# Antibody substitutions against an OB domain-containing protein

The target, an OB domain-containing protein or one domain of it (residues unprefixed): MDTITRFSLLSIVLGLTGLYFISNLEPELVKISEIDKTYLNKIVSTSGKVRNLYISNSSTLFLVLEENGKKIDVVMFRASNINLGKGDYVLVKGEVCLYKNKLEIIAREIKKL

The starting antibody Fv (H: for heavy, L: for light, each numbered sequentially): VH: QVQLQESGPGLVAPSQSLSITCTVSGFSLTFYDVNWVRQPPGKGLEWLGMIWDDGATSYNSALKSRLSISKDNSKSQVFLKMNSLHTDDTARYYCARAESENMEYWGQGTTLTVSS VL: DIVLTQSPASLSASVGETVTITCRASGNVYSWLAWYQQKQGKSPQLLVYYASNLADGVPSRFSGSGSGTQYSLKINSLQPDDFGSYYCQHTFSFPFTFGGGTKLEIK

The two are predicted to dock like this:
Amino acid sequence: MDTITRFSLLSIVLGLTGLYFISNLEPELVKISEIDKTYLNKIVSTSGKVRNLYISNSSTLFLVLEENGKKIDVVMFRASNINLGKGDYVLVKGEVCLYKNKLEIIAREIKKL
Amino acid sequence: QVQLQESGPGLVAPSQSLSITCTVSGFSLTFYDVNWVRQPPGKGLEWLGMIWDDGATSYNSALKSRLSISKDNSKSQVFLKMNSLHTDDTARYYCARAESENMEYWGQGTTLTVSS
Amino acid sequence: DIVLTQSPASLSASVGETVTITCRASGNVYSWLAWYQQKQGKSPQLLVYYASNLADGVPSRFSGSGSGTQYSLKINSLQPDDFGSYYCQHTFSFPFTFGGGTKLEIK
């Protein structure tokens, strides 16, 4: 494989990687009430009030978010430096998953608003 | 049927302490939050604080230094305590059951007069 | 603290008229806004929660609307039973402040 072909393939990979990251920078803002199984394995942003929270011994954060009478569970692995409490309003970015026949969000980012 | 009823001392001297009891029926304090709100004569409503279903508390920061909310789930009672009373604390005091911070059920309120 | 400014502070209207009460927040409350009615000598009663949801048993002539920092309560076809005071309240962040109130008097 010659030098020109190697750089061409690298440019294609970098370009596709860049497009992938750009497409995930602004996930769809979805209300908690609208998150159903059609969102499985998709990245969403959602907002709500922290109803309950717990941090495990393994530094896993568990939240229950609530907005407009609807609730969703949020899990964030290796959640260091989290400054959240009950009643905080937050924006969560993460992947919708199914756990024990219940939808939850595996959070990548949680922002206190 | 959901009911809340406040009971308190009615008349208290300045600098003394207040204790008001909210007795609830028709629901469990382990499933619902209870808020405290007061209303001075002829004036608007002021949120004082709340006790969450799990027993955690949140307070109005302006009153936090002299305010304490607690409950006894087995007696179906919520308690409001306030120290260092001023005449400005004269008001009708309400407890209310909330779901998602919306106060759906209110007690009739109890009047506190702070006067020498 | 988020301050809620209600207007007008008082108004008079005739039975059958439509009135609108406004509530302006000093910061975004993200639709965590409720409306309460208080009749003379009575406890407050929840009318609207989350900006626009009617509480159980509230007549459909009441409606709430708004977002961000601007919210409204509208009463269509005003009835004699509607007189009293109306309060907005936010529950976005502590403290859960109330507006100053609006006194509605029936002509």
């Amino acid at each position: 494989m010659d030098t020109i072909t190697r750089f061409s393939l690298l440019s294609i990979v970098l370009g596709l990687t860049g497009l992938y990251f750009i497409s995930n920078l602004e996930p769809e803002l979805v209300k908690i009430s609208e998150i159903d199984k059609t969102y499985l394995n998709k990245i969403v942003s959602t907002s709500g009030k922290v109803r309950n929270l717990y941090i495990s011994n393994s530094s896993t954060l568990f939240l229950v978010l609530e907005e407009n009478g609807k609730k969703i569970d949020v899990v964030m692995f290796r959640a260091s430096n989290i400054n959240l409490g009950k009643g905080d309003y937050v924006l969560v970015k993460g992947e919708v998953c199914l756990y024990k026949n219940k939808l939850e969000i595996i959070a990548r980012e949680i922002k206190k608003l | 049927q959901v009911q809340l009823q406040e009971s308190g001392p009615g008349l208290v001297a300045p600098s003394q302490s207040l204790s008001i009891t909210c007795t609830v029926s028709g629901f469990s304090l382990t499933f619902y939050d209870v808020n405290w709100v007061r209303q001075p004569p002829g004036k608007g409503l002021e949120w004082l604080g709340m006790i969450w279903d799990d027993g955690a508390t949140s307070y109005n920061s302006a009153l936090k230094s002299r305010l304490s909310i607690s409950k006894d789930n087995s007696k179906s009672q919520v308690f409001l305590k306030m120290n260092s009373l001023h005449t400005d604390d004269t008001a009708r005091y309400y407890c209310a059951r909330a779901e998602s911070e919306n106060m759906e059920y209110w007690g009739q309120g109890t009047t506190l007069t702070v006067s020498s | 603290d988020i301050v809620l400014t209600q207007s007008p502070a008082s108004l008079s209207a005739s039975v059958g008229e439509t009135v609108t009460i406004t509530c302006r927040a000093s910061g975004n409350v993200y639709s965590w806004l409720a409306w309460y009615q208080q009749k003379q000598g009575k406890s407050p009663q929840l009318l609207v929660y989350y900006a626009s949801n009617l509480a159980d048993g509230v007549p459909s002539r009441f409606s709430g609307s708004g977002s961000g920092t601007q919210y409204s309560l509208k009463i269509n076809s005003l009835q004699p039973d509607d007189f009293g005071s109306y309060y907005c309240q936010h529950t976005f962040s502590f403290p859960f402040t109330f507006g100053g109130g609006t006194k509605l008097e029936i002509k």

All structures and changes in binding described here are computed predictions, and none has been measured.

## L:T91V

Q: What happens when L:T91, in CDR-L3, becomes valine?

A: Predicted affinity is far lower, and the starting design remains the baseline. L:T91 makes a backbone hydrogen bond with the target's K49, whereas the mutant cannot be placed reliably on the target. Valine has nearly the shape of threonine, so the missing hydroxyl may matter for holding the loop in position.

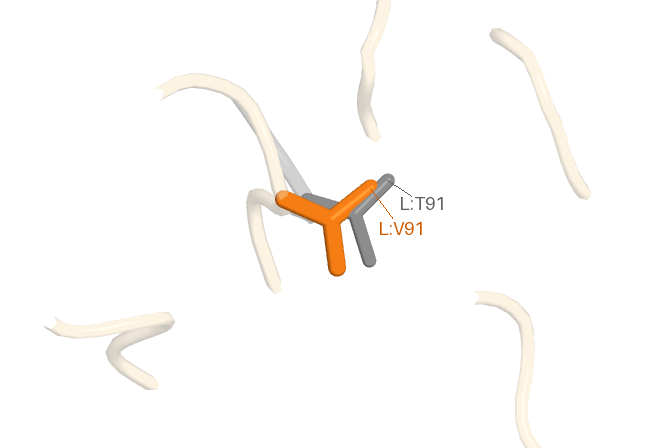
L:T91V, with the old side chain gray and the new one orange; target residues, blue in other close-ups, are too distant to be drawn. These views use one predicted model apiece and draw its polar contacts as dashes; the text goes by what most predictions agree on, which may be fewer bonds.

## L:S31N

Q: How does asparagine compare with serine at L:S31, in CDR-L1?

A: The mutant scores above the baseline and replaces it, so L:S31N is carried forward. Neither residue keeps a steady contact with the target, which leaves the gain unexplained.

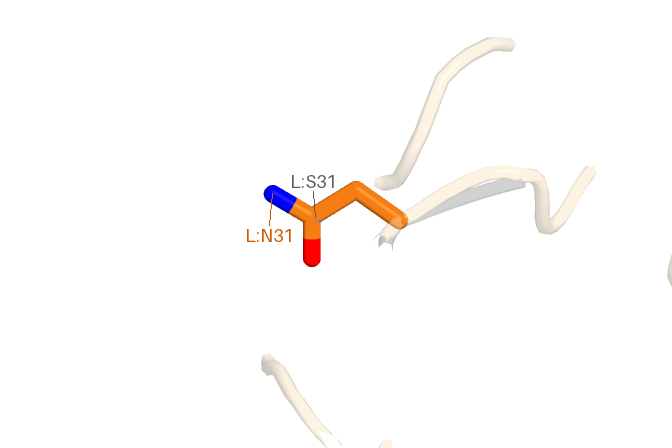
L:S31N, with no target residue near enough to draw.

## L:Y30L

Q: What does leucine do in place of the neighbouring L:Y30?

A: It is predicted to weaken binding greatly, and the baseline stands. L:Y30 rests against Y89, and with leucine no dependable binding arrangement emerges. A branched side chain is probably a poor stand-in for a flat ring beside this aromatic partner.

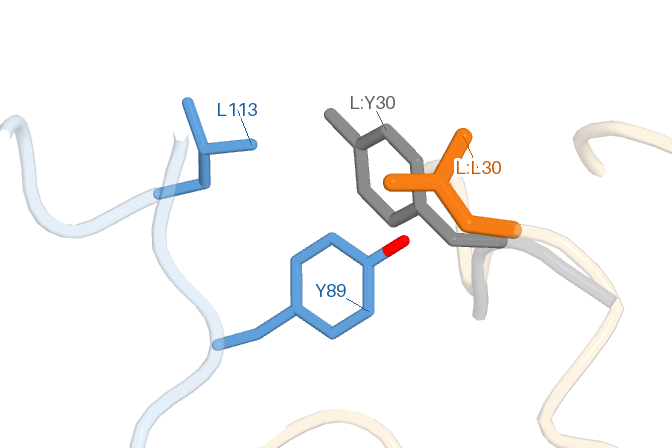
L:Y30L with target residues Y89 and L113.

## H:D54S+L:T91L+L:F94L

Q: How does a serine in CDR-H2 fare together with two leucines in CDR-L3?

A: The modelled interface deteriorates sharply, and none of the substitutions is kept. In the baseline, H:D54 forms a salt bridge with K86, L:T91 has its backbone hydrogen bond with K49, and L:F94 grazes K86 and G87. The mutant's position is uncertain, and the loss of a charge, a hydroxyl or a ring could each contribute.

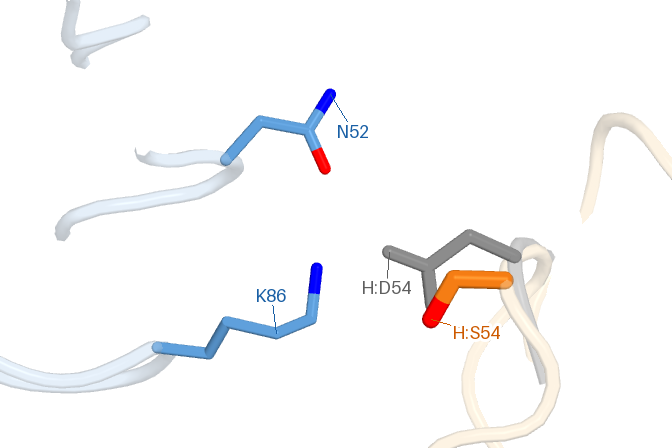
H:D54S, laid onto the earlier design's pose, with target residues N52 and K86.

## H:D54Q+H:A56W+L:Y49S

Q: What follows from glutamine and tryptophan in CDR-H2, plus serine in the light-chain framework?

A: This mutant scores far below the baseline and is set aside. Beforehand, H:D54 pairs with the charge of K86, H:A56 sits against the same lysine, and L:Y49 brushes N68. No trustworthy complex shows the new contacts. Neutral glutamine and bulky tryptophan may disturb the fit around K86, but their effects cannot be separated from the framework change.

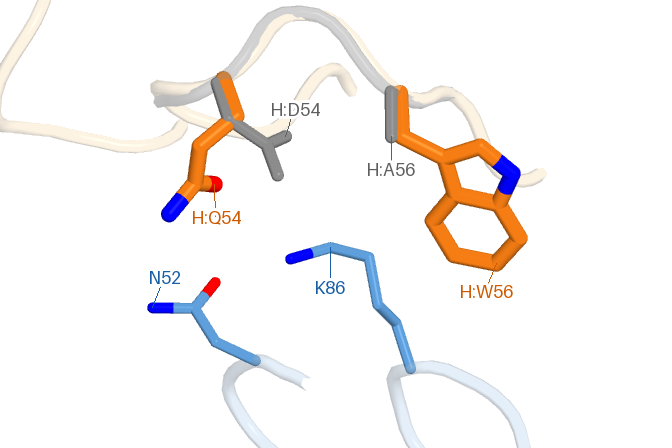
H:D54Q+H:A56W, laid onto the earlier design's pose, with target residues N52 and K86.

## H:D54E+L:Y50E+L:F96L

Q: What is the effect of glutamates in CDR-H2 and CDR-L2, with leucine in CDR-L3?

A: Together they are predicted to diminish binding severely, so the baseline is unchanged. L:Y50 hydrogen-bonds to E67 and lies against E67 and N68, while L:F96 only skims K49. H:D54E keeps the charge that pairs with K86, but L:Y50E would put an acid beside E67. Repulsion is a plausible cause, though the mutant has no reliable placement and no substitution is tested alone.

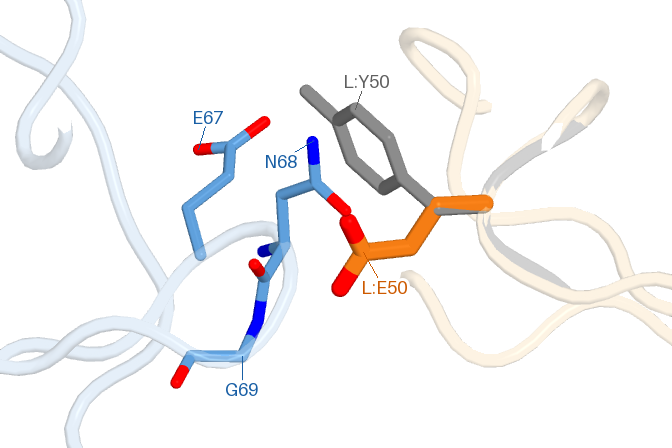
L:Y50E, laid onto the earlier design's pose, with target residues E67, N68 and G69.

## H:W52E+H:D54W+L:Y30H

Q: What if CDR-H2 takes a glutamate and a tryptophan while CDR-L1 takes a histidine?

A: Predicted affinity is much lower, and the baseline stays. H:W52 ordinarily covers R51, K86 and G87, H:D54 bridges to K86, and L:Y30 meets Y89. How the mutant would sit is unresolved. It alters both aromatic packing and charge pairing, so no single substitution can take the blame.

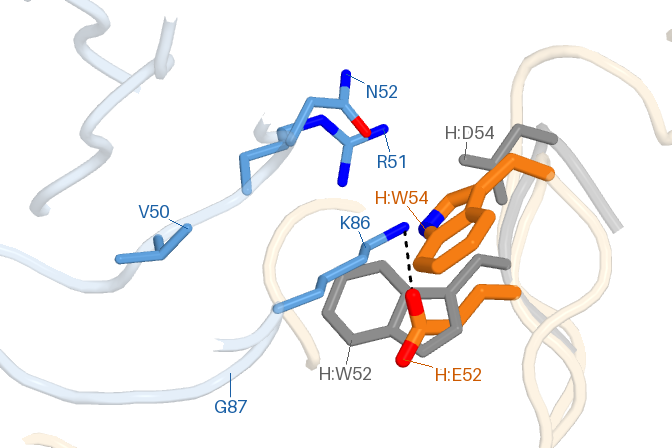
H:W52E+H:D54W with target residues V50, R51, N52, K86 and G87.

## H:D54Y

Q: How does tyrosine at H:D54 fare as the only substitution?

A: It scores far below the baseline and is dropped. Tyrosine cannot reproduce the aspartate's salt bridge with K86, and the mutant finds no convincing fit. This position therefore matters by itself, although lost charge and added bulk are both possible reasons.

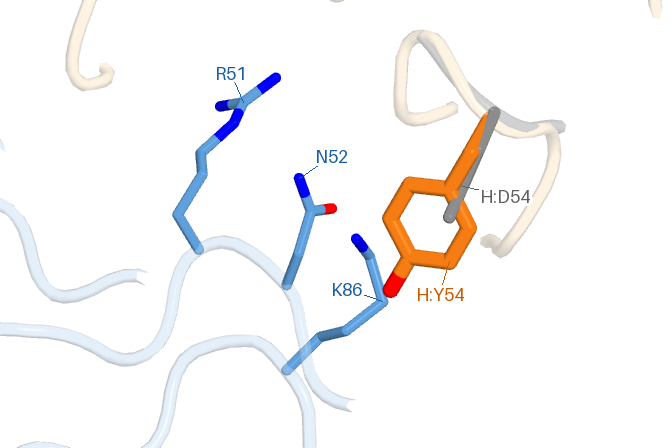
H:D54Y, laid onto the earlier design's pose, with target residues R51, N52 and K86.

## H:D53H

Q: What does histidine do at the adjacent CDR-H2 position, H:D53?

A: The modelled interface deteriorates greatly, so aspartate stays. H:D53 forms a salt bridge with R51, and the histidine mutant cannot be positioned with confidence. A larger, mostly neutral ring presumably offers the arginine much less than a carboxylate does.

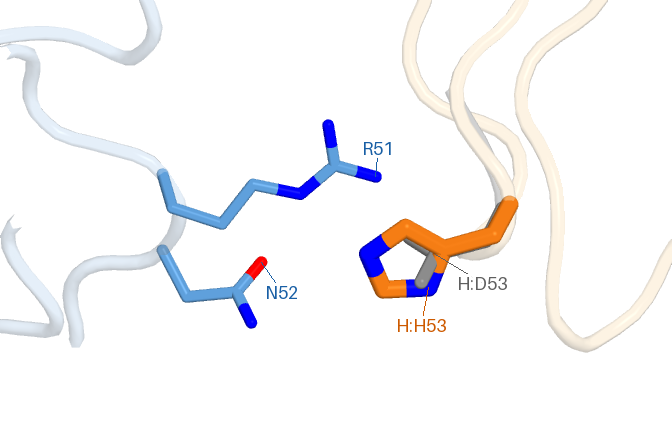
H:D53H, laid onto the earlier design's pose, with target residues R51 and N52.

## L:W32L

Q: What happens when L:W32, in CDR-L1, becomes leucine?

A: The substitution is predicted to strengthen binding, and the mutant becomes the baseline. Tryptophan lies against K49, E66, E67 and Y89 and hydrogen-bonds to E67, while leucine keeps only the packing with K49 and Y89. Elsewhere, L:F92 gains contact with the target's L113, and H:E101 is no longer close to the similarly charged E66. These indirect changes may outweigh the lost contacts.

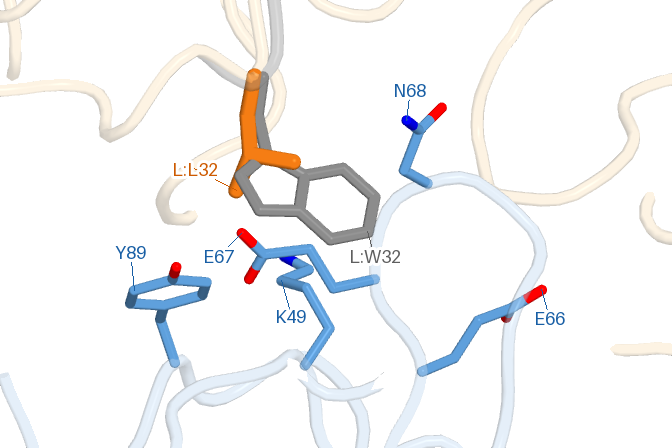
L:W32L with target residues K49, E66, E67, N68 and Y89.

## L:F94L

Q: How does leucine at L:F94, in CDR-L3, fare on its own?

A: Predicted affinity is far lower, and phenylalanine is retained. Its light touch on K86 and G87 hardly explains so large an effect, and the mutant yields no dependable structure of the complex. The ring may help support the antibody's own loops.

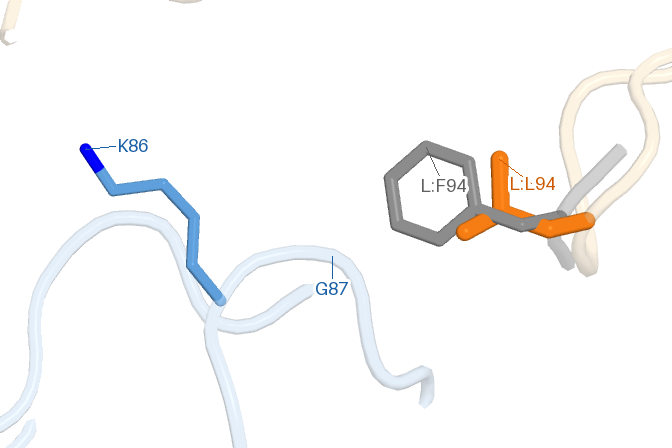
L:F94L with target residues K86 and G87.

## L:Y30F

Q: What comes of replacing L:Y30, in CDR-L1, with phenylalanine?

A: Predicted affinity is essentially unchanged, and the baseline keeps tyrosine. Both rings lie against the target's Y89 and L113, although L:F92 loses its contact with L113 in the mutant. Set beside L:Y30L, this suggests that the ring matters and the hydroxyl is dispensable.

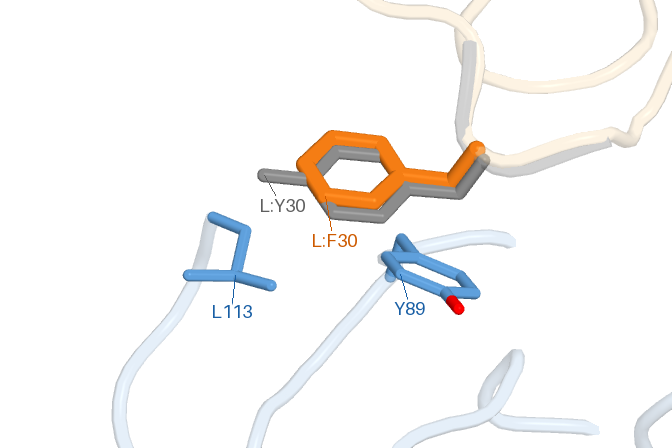
L:Y30F with target residues Y89 and L113.

## H:E101D+H:E104D+L:L32W

Q: What if two CDR-H3 glutamates shorten to aspartate while tryptophan returns to CDR-L1?

A: The modelled interface improves, and all three substitutions enter the baseline. H:E101 scarcely reaches K49 in the previous baseline, whereas H:D101 forms a salt bridge with it. Neither H:E104 nor H:D104 has a lasting target contact. L:W32 adds E66 and E67 to leucine's packing partners, K49 and Y89, while L:F92 loses the target's L113.

The shorter acid may reach K49 without approaching E66, which could let tryptophan return without the earlier repulsion. Since the substitutions come together, none can be credited alone.

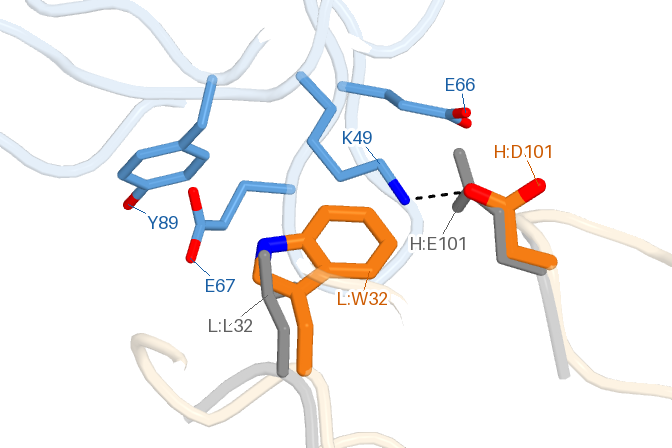
H:E101D+L:L32W with target residues K49, E66, E67 and Y89.

## L:F94L on the updated baseline

Q: What does L:F94L do in this new setting?

A: Again it is predicted to diminish binding greatly, and it is not kept. Phenylalanine grazes K86 and G87, and leucine only K86. H:W52 loses its packing with R51, and H:A56 its packing with K86, while H:D53 gains a salt bridge with K86 and L:W32 a hydrogen bond to E67. The ring thus seems to support CDR-H2 packing, whose loss the new polar contacts apparently do not offset.

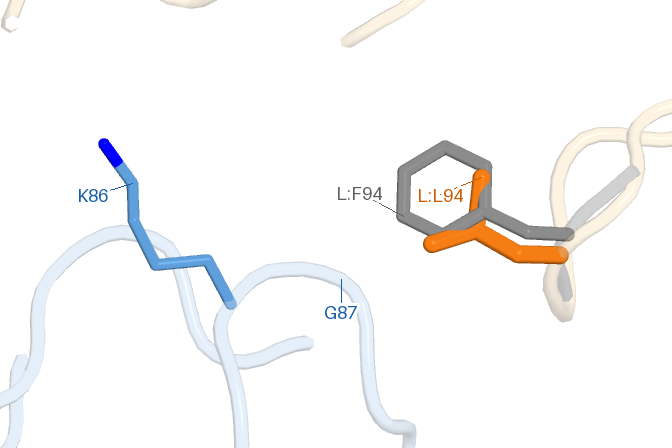
L:F94L with target residues K86 and G87.

## H:A56D+L:Y30F+L:S52D

Q: How do aspartates in CDR-H2 and CDR-L2 combine with phenylalanine in CDR-L1?

A: The mutant scores about level with the baseline, which stays as it is. H:D56 forms a salt bridge with K86 where alanine simply packs, L:F30 preserves the contact with Y89, and neither L:S52 nor L:D52 steadily engages the target. Another acid may add little when K86 already pairs with H:D54, though opposing effects could also cancel.

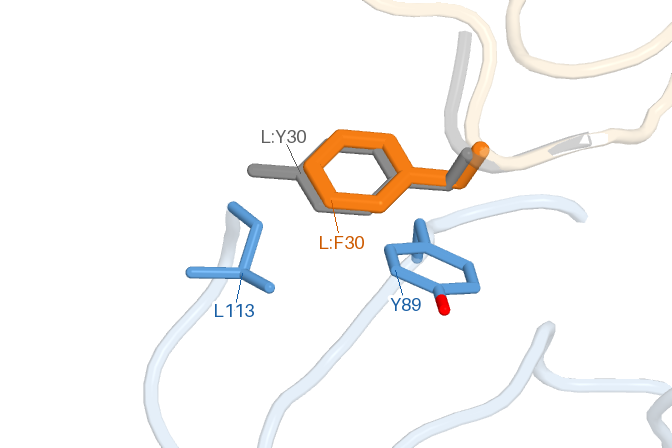
L:Y30F with target residues Y89 and L113.

## What this target wants from a binder

The best design of the series carries L:S31N+H:E101D+H:E104D: VH: QVQLQESGPGLVAPSQSLSITCTVSGFSLTFYDVNWVRQPPGKGLEWLGMIWDDGATSYNSALKSRLSISKDNSKSQVFLKMNSLHTDDTARYYCARAESDNMDYWGQGTTLTVSS VL: DIVLTQSPASLSASVGETVTITCRASGNVYNWLAWYQQKQGKSPQLLVYYASNLADGVPSRFSGSGSGTQYSLKINSLQPDDFGSYYCQHTFSFPFTFGGGTKLEIK

Its predicted affinity is far higher than that of the start, and its interface is modelled with confidence.

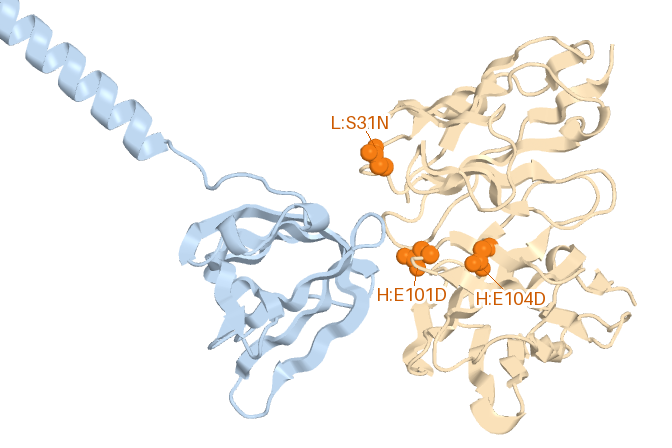
The whole final complex, with the target pale blue, the binder pale orange and the side chains that differ from the start as orange spheres.

The predictions favor short acidic side chains facing the target's basic residues: H:D33 and H:D53 at R51, H:D54 at K86, and H:D101 at K49. Along E66, E67 and N68, the favored design presents neutral hydrogen-bonding partners, namely H:S100, L:Y50 and L:N53, respectively.

Aromatic packing carries much of the rest. H:W52 covers R51, K86 and G87, while L:Y30, L:W32 and L:F92 gather around Y89. Phenylalanine serves about as well as L:Y30, and leucine can replace L:W32, even scoring above it alongside H:E101. The predictions also favor L:N31 and L:F94, despite their having little or no direct contact.

They disfavor leucine at L:Y30 or L:F94, valine at L:T91, and replacing the acid with histidine at H:D53 or tyrosine at H:D54. Acids at H:W52 or L:Y50 and bulk at H:A56 also look worth avoiding, though that evidence comes only from combined substitutions.